Side chain changes in a minibinder for a Piscirickettsiaceae dehydrogenase

The starting design is a 63-residue minibinder with three helices, modelled with its third helix and C-terminal end lying against an FAD/FMN-containing dehydrogenase from Piscirickettsiaceae. Every structure described here, and every rise, fall or lack of change in binding, is computed rather than measured.

Target sequence: MTFVKTGLAIMALSLSSFLAQAQTLTGQTFQDQFEQPLAYSSETKWVLLSSEKAAGKLVKESLDALNLTDLAAKNGLYIADVSAMPGLITKLFAVPKMRDYAFKMAVVNDEQGLVGWPKQADKVSAIQVNNLDVIAVEYFDSADMLQAWIKAQIGE

Starting binder sequence: DENEIEYEIIKKVAAEYEEKAKKGELTKKQKKALKKMVKILDTGATNDEAIEEVIDLVIDLFW

The two are predicted to dock like this:
Amino acid sequence: MTFVKTGLAIMALSLSSFLAQAQTLTGQTFQDQFEQPLAYSSETKWVLLSSEKAAGKLVKESLDALNLTDLAAKNGLYIADVSAMPGLITKLFAVPKMRDYAFKMAVVNDEQGLVGWPKQADKVSAIQVNNLDVIAVEYFDSADMLQAWIKAQIGE
Amino acid sequence: DENEIEYEIIKKVAAEYEEKAKKGELTKKQKKALKKMVKILDTGATNDEAIEEVIDLVIDLFW
């Protein structure tokens, strides 16, 4: 009888841990800095999210240091949530700079487009996903640590 | 030219945010960015380097 009780407790703890981490981020197609489609889909395995300039700069510096230009080929996606900027400021000043970047990135102006996405002030959200389900979330404000995380996602 | 158009937009943003500062509506980060913007704008410089620096500060006001 003790054997059955132990097995049940392990199962219940495992289920509770899984449910506590269970989050699905709805698949959607964003526009990149060239107004071309860029998808968050079931093929996506990792996502970087920046919600302010300091985090955005950290992502740019890290991707440039890694010479990583085709994130989609590595099942990755970078999203910049720029909804805090007026649309005119974004179009005139931010997007032209982003067009000079070596990589494509989703530029999200709509406050509703990223509701529920994990964020921390002044940090990059580094999100592992599988079939749209969130596996893990980490937050970085260090280029060395962010680069190590990205390398782990791309098998380098 | 493009620098003059950008310069005029930037001046309008700076003036708007100076009014917000008088009302106590800016964060510490925003006040710091605004102060740097106004300093550069007061020089009257409109070369590409000056405009690019102020554009970075405009982005700091919002993002």
């Amino acid at each position: 009888m003790t054997f059955v009780k132990t097995g049940l407790a392990i199962m219940a703890l495992s289920l509770s841990s899984f449910l506590a981490q269970a989050q699905t981020l709805t698949g959607q197609t964003f526009q990149d800095q060239f107004e071309q489609p860029l998808a968050y889909s079931s093929e996506t395995k990792w996502v970087l999210l920046s919600s302010e300039k300091a985090a955005g700069k950290l992502v740019k510096e890290s991707l440039d240091a890694l010479n990583l230009t085709d994130l989609a080929a590595k099942n990755g996606l970078y999203i910049a949530d720029v909804s805090a900027m007026p649309g005119l400021i974004t179009k005139l000043f931010a997007v032209p700079k982003m067009r000079d970047y070596a990589f494509k990135m989703a530029v999200v102006n709509d406050e509703q487009g990223l509701v529920g996405w994990p964020k921390q002030a002044d940090k990059v959200s580094a999100i592992q996903v599988n079939n749209l389900d969130v596996i893990a979330v980490e937050y970085f404000d260090s280029a060395d640590m962010l680069q190590a995380w990205i390398k782990a996602q791309i098998g380098e | 030219d493009e620098n003059e158009i950008e310069y005029e937009i930037i001046k309008k943003v700076a003036a708007e945010y100076e009014e917000k500062a008088k009302k106590g509506e800016l964060t510490k980060k925003q006040k710091k960015a605004l102060k740097k913007m106004v300093k550069i704008l007061d020089t009257g410089a409109t070369n590409d380097e000056a405009i690019e620096e102020v554009i970075d500060l405009v982005i700091d006001l919002f993002w």

The binder's E6 and I9, on helix 1, join I55, V58 and I59, on helix 3, around the target's F93. The binder's D56 and D60 form salt bridges with target K97 and K53, respectively, while its F62 rests against target M85, P86 and I89. Its last residue, W63, sits among target strand and loop residues and hydrogen bonds to the backbone of S51, K53 and D81. Each mutant is built on and compared with the best design so far, called the working design.

The first mutant changes E to K at position 6 and D to Y at position 60, and computed binding goes up. K6 still touches target F93, and Y60 stays against target K53 without the salt bridge. Elsewhere, the binder's K29 pairs with target D122 and its I59 reaches target M85. These gains may outweigh the lost charge pair, though neither mutation can be credited alone. Both enter the working design.

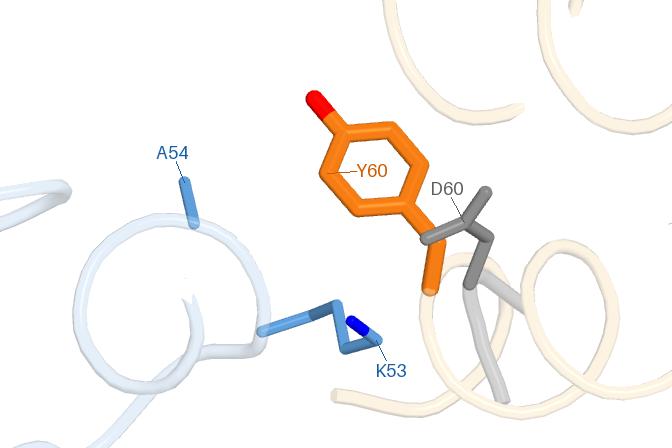
D to Y at position 60 beside target K53 and A54, with the old side chain in gray, the new one in orange and target residues in blue. Each close-up shows one of several predicted models, with close polar atoms joined by dashes; the discussion ignores those that don't recur across predictions.

With I to Y at position 10 and W to Q at position 63, computed binding goes down sharply. I10 had touched target F93, and W63 had filled the site between target S51 and M85, but the mutant cannot be placed reliably. Losing the broad indole ring is a plausible cause, although the bulkier residue on helix 1 may contribute. Neither mutation is kept.

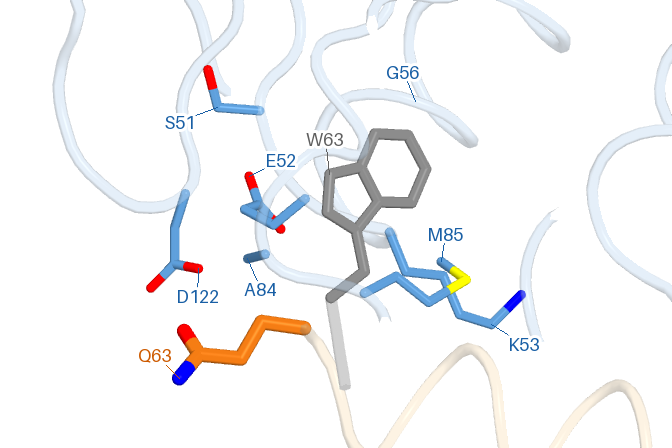
W to Q at position 63, with nearby target residues including S51, K53 and M85.

Changing I to V at position 10 and D to G at position 56 sends computed binding down. V10 still meets target F93, but G56 gives up the salt bridge to target K97 and only grazes the surface. Glycine also tends to destabilize helices, which could add to the cost. The working design stays as it is.

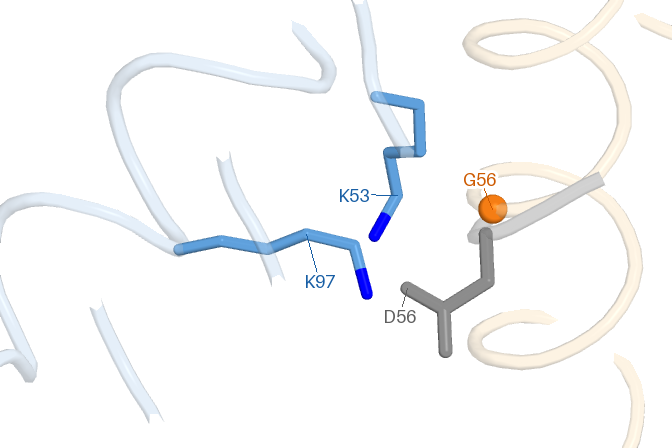
D to G at position 56, near target K53 and K97.

The next mutant combines K to I at position 29, I to L at position 55 and D to K at position 56. Computed binding drops a long way, and the set is discarded. There is no dependable model of this complex, but the mutations remove the partners of target D122 and K97 and alter a contact with F93. A lysine at binder position 56 might also repel K97.

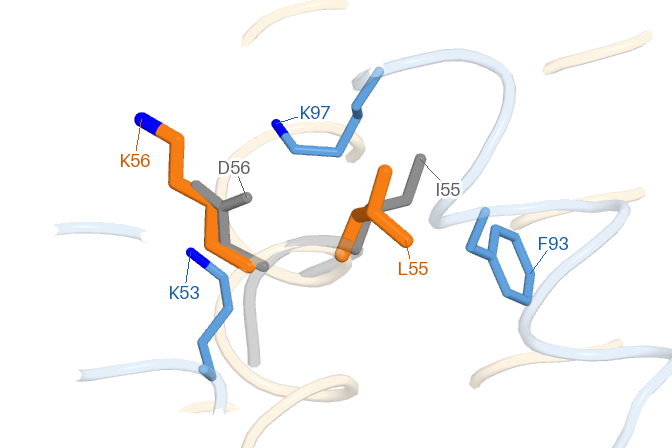
I to L at position 55 and D to K at position 56, overlaid on the earlier design's pose beside target K53, F93 and K97.

On its own, I to W at position 59 takes computed binding far down. The isoleucine on helix 3 fits among target K53, M85, F93, A94 and K97, whereas the tryptophan version finds no convincing placement. The space is probably too tight for a double ring, so I59 stays.

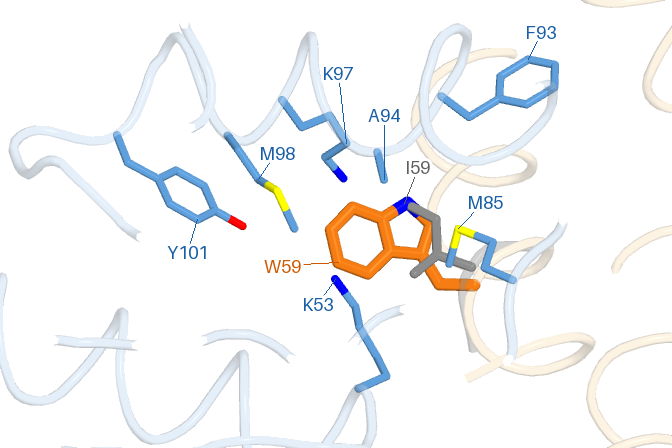
I to W at position 59, among target residues including M85, F93, A94 and K97.

When I changes to T at position 55, computed binding goes up. Both side chains touch target F93, so the contacts do not explain the gain. One possibility is that a smaller, partly polar residue suits a spot close to the charged target K97. T55 joins the working design.

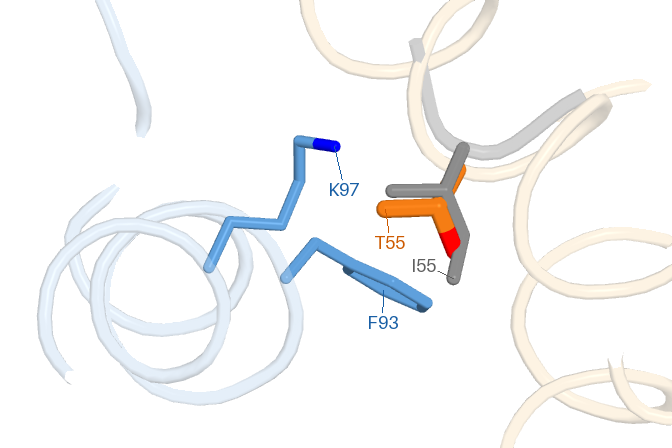
I to T at position 55, beside target F93 and K97.

A mutation from D to Y at position 56 brings computed binding down steeply. The tyrosine leans on target K53, and the salt bridge to K97 disappears. An aromatic contact seems a poor substitute for that charge pair, and D56 is retained.

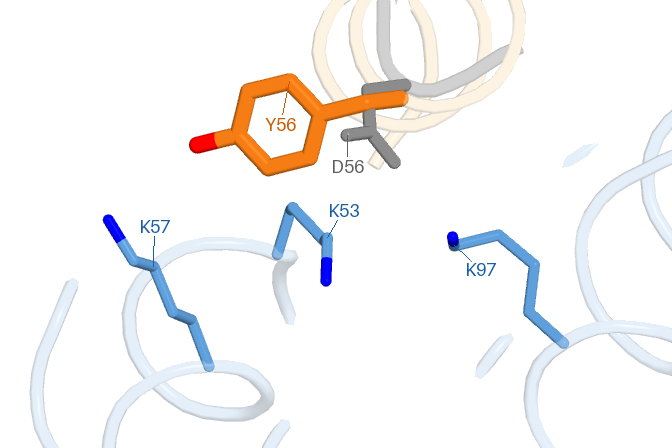
D to Y at position 56, with target K53, K57 and K97.

With I to Y at position 59, computed binding falls heavily. The tyrosine keeps most of the isoleucine's neighbors, trades target K97 for M85 and adds a hydrogen bond to the backbone of F93. However, binder V58 loses target I89, and W63 loses target A80 and D81. The larger ring appears to fit at the expense of nearby packing, and it is not kept.

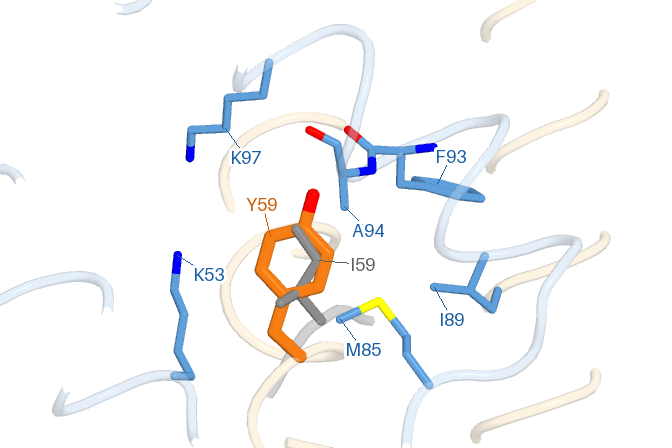
I to Y at position 59, among target residues including M85, I89 and F93.

Another mutant carries E to D at position 52, Y to E at position 60 and F to Y at position 62, and computed binding goes up. These helix 3 positions keep their partners: D52 bridges to target K97, E60 touches target K53, and Y62 covers target M85, P86 and I89. Binder I59 loses its contact with K97. Nothing here clearly accounts for the gain, but all three mutations are carried forward.

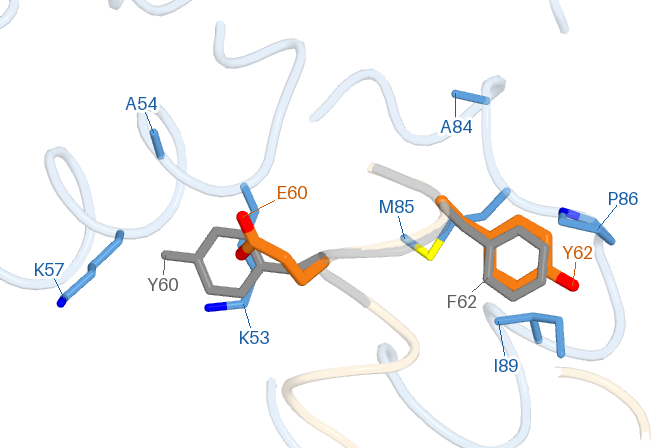
F to Y at position 62 and Y to E at position 60, with target residues including K53, M85, P86 and I89.

Pairing I to L at position 10 with Y to L at position 62 moves computed binding up. L10 remains against target F93, while L62 keeps only target I89. Binder I59 exchanges target F93 for M85, and W63 loses its backbone hydrogen bond to target K53. The leucines may let the helices settle more comfortably, though their effects cannot be separated. Both become part of the working design.

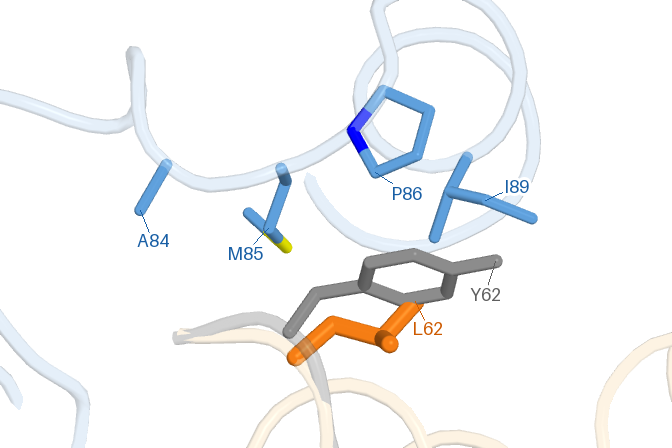
Y to L at position 62, near target A84, M85, P86 and I89.

After K to L at position 29 and W to H at position 63, computed binding goes far down, with no trustworthy bound arrangement. Leucine cannot maintain the salt bridge from helix 2 to target D122, and histidine offers much less surface than tryptophan to the site around target V82 and M85. Either loss could matter, and the pair is dropped.

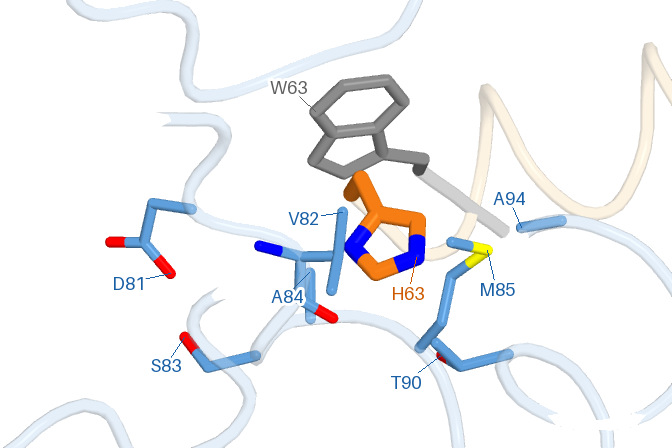
W to H at position 63, overlaid on the earlier design's pose near target residues including D81, V82 and M85.

Mutating I to F at position 9 and E to W at position 60 lowers computed binding greatly. F9 reaches beyond target F93 to L88 and I89. W60 lies against target K53, A54 and K57, where the glutamate had only brushed K53. The wider contacts do not explain the decline, though bulky rings may fit awkwardly here. The working design is unchanged.

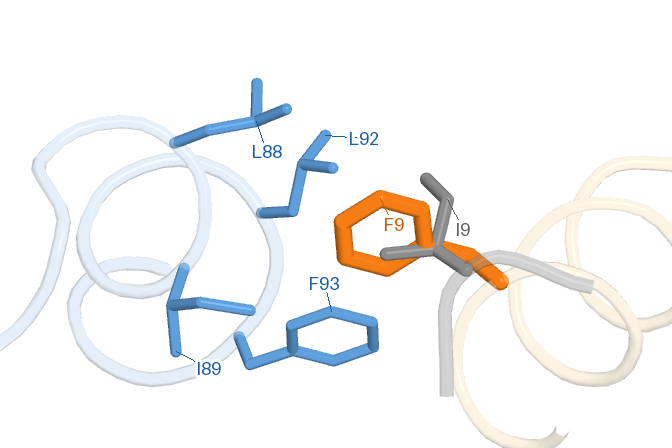
I to F at position 9, with target L88, I89, L92 and F93.

For D to Q at position 56, computed binding goes down by a wide margin. Glutamine still touches target K97 but has no charge with which to form the salt bridge. Together with the glycine and tyrosine mutants, this suggests that negative charge is what counts here. D56 stays.

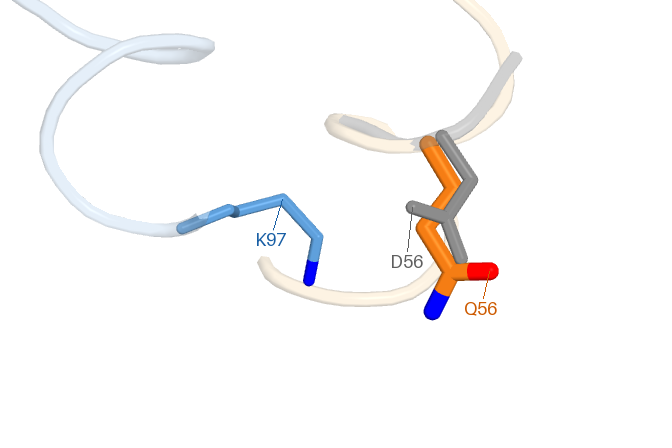
D to Q at position 56, beside target K97.

Changing K to G at position 12 leaves computed binding about level. Neither residue makes a lasting contact with the target from this part of helix 1, which probably explains the tolerance. The working design keeps K12.

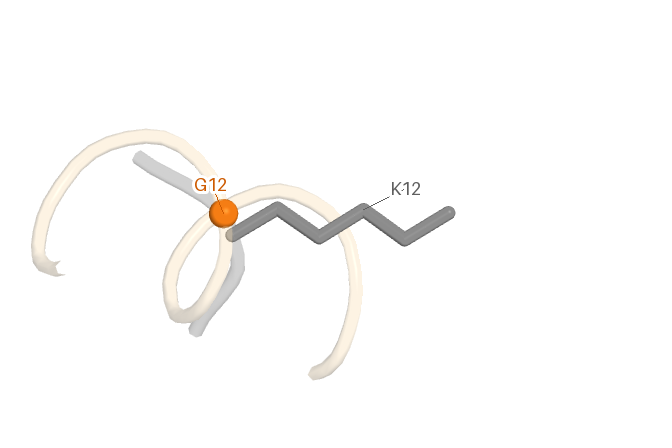
K to G at position 12, with no target residue close enough to draw.

With D to V at position 52 and T to V at position 55, computed binding goes down sharply. V52 loses the salt bridge to target K97, and V55 keeps target F93 but lets go of K97. Binder I59 picks up that lysine, while W63 loses target G56. Making the surroundings of K97 more hydrophobic is a likely cost, and neither mutation is adopted.

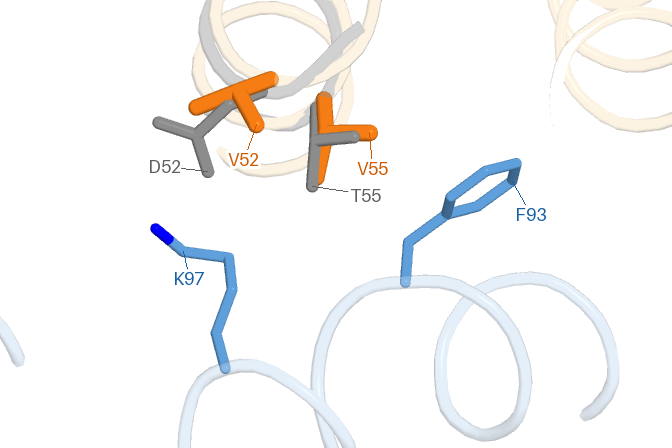
T to V at position 55 and D to V at position 52, beside target F93 and K97.

The combination of I to A at position 9, L to I at position 10 and W to Q at position 63 pushes computed binding far down. The binder has no reliable placement. Earlier working designs carried I10, so suspicion falls more on trimming I9 beside target F93 and on removing the tryptophan. The mutant is set aside.

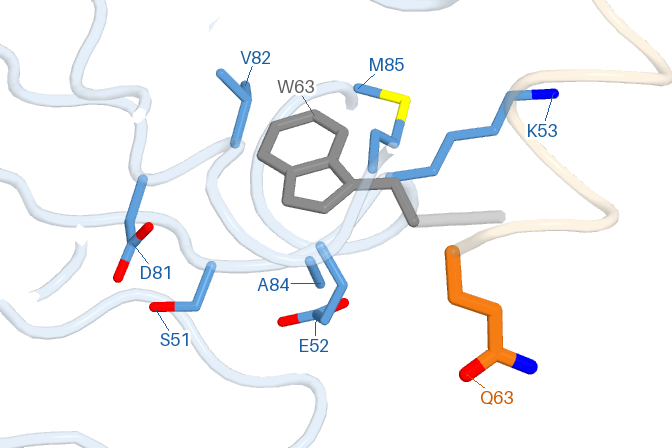
W to Q at position 63, with target residues including S51, D81, V82 and M85.

A mutant with K to M at position 6, D to K at position 52 and E to Q at position 60 shows a large fall in computed binding and is not kept. Its position on the target is uncertain. K6 had touched target F93 and E60 had scarcely reached target K53, but the likeliest problem is that K52 puts a positive charge where an acid had paired with target K97.

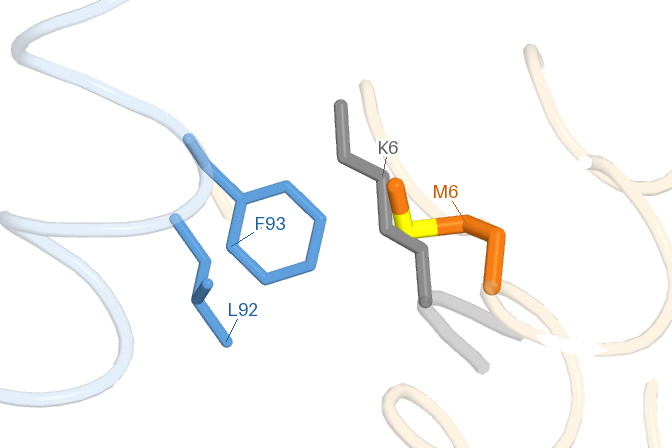
K to M at position 6, near target L92 and F93.

With L to Y at position 62 and W to Q at position 63, computed binding goes down. Y62 adds target M85 and P86 to its contact with I89, but Q63 touches only target E52 and loses the tryptophan's hydrogen bonds. The decline is milder than in the other Q63 mutants, perhaps because tyrosine partly compensates or because helix 1 is untouched. The working design stands.

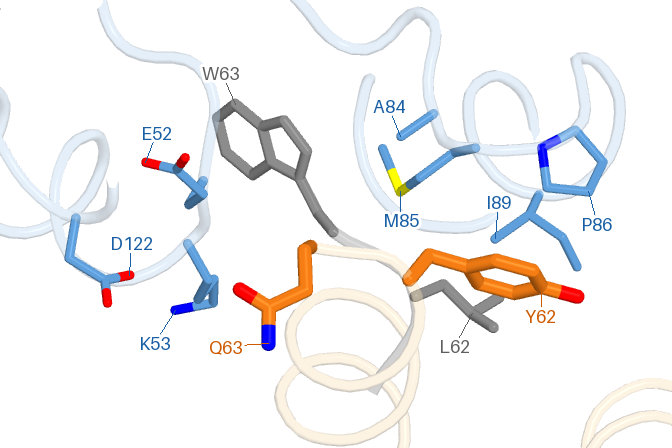
W to Q at position 63 and L to Y at position 62, with target residues including E52, M85, P86 and I89.

The best design overall is the one that brought in L10 and L62. Its computed binding is far above that of the start, and its interface is predicted with confidence. It differs from the start in having K6, L10, D52, T55, E60 and L62.

Final binder sequence: DENEIKYEILKKVAAEYEEKAKKGELTKKQKKALKKMVKILDTGATNDEAIDEVTDLVIELLW

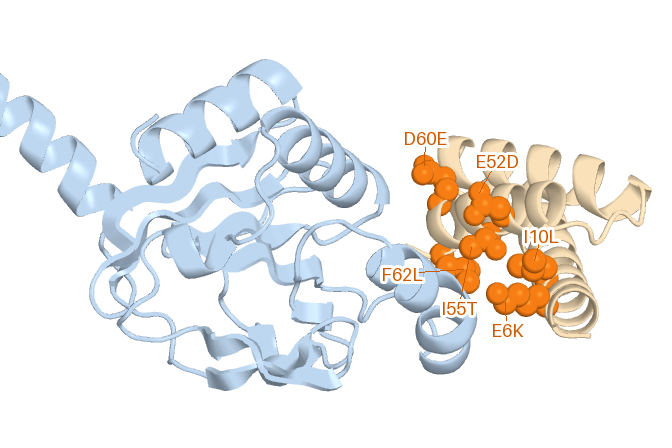
The whole final complex, with the target in pale blue, the binder in pale orange and side chains that differ from the start as orange spheres.

The predictions favor a binder with tryptophan at position 63, filling the site near target V82 and M85 and hydrogen bonding to the backbone of S51 and D81. Every mutant lacking it fares worse, though each carries other mutations too. They also favor acids at binder positions 52 and 56 facing target K97, with the clearest evidence for D56, and a compact isoleucine at 59. Around target F93 and I89, the preferred binder has medium-sized aliphatic residues at 9, 10 and 62 and threonine at 55, while its K29 supplies a partner for target D122. The changes they disfavor are large rings at 59, added aromatic bulk at 9 and 60 together, smaller residues at 63, and neutral or positive replacements for the acids that meet target K97.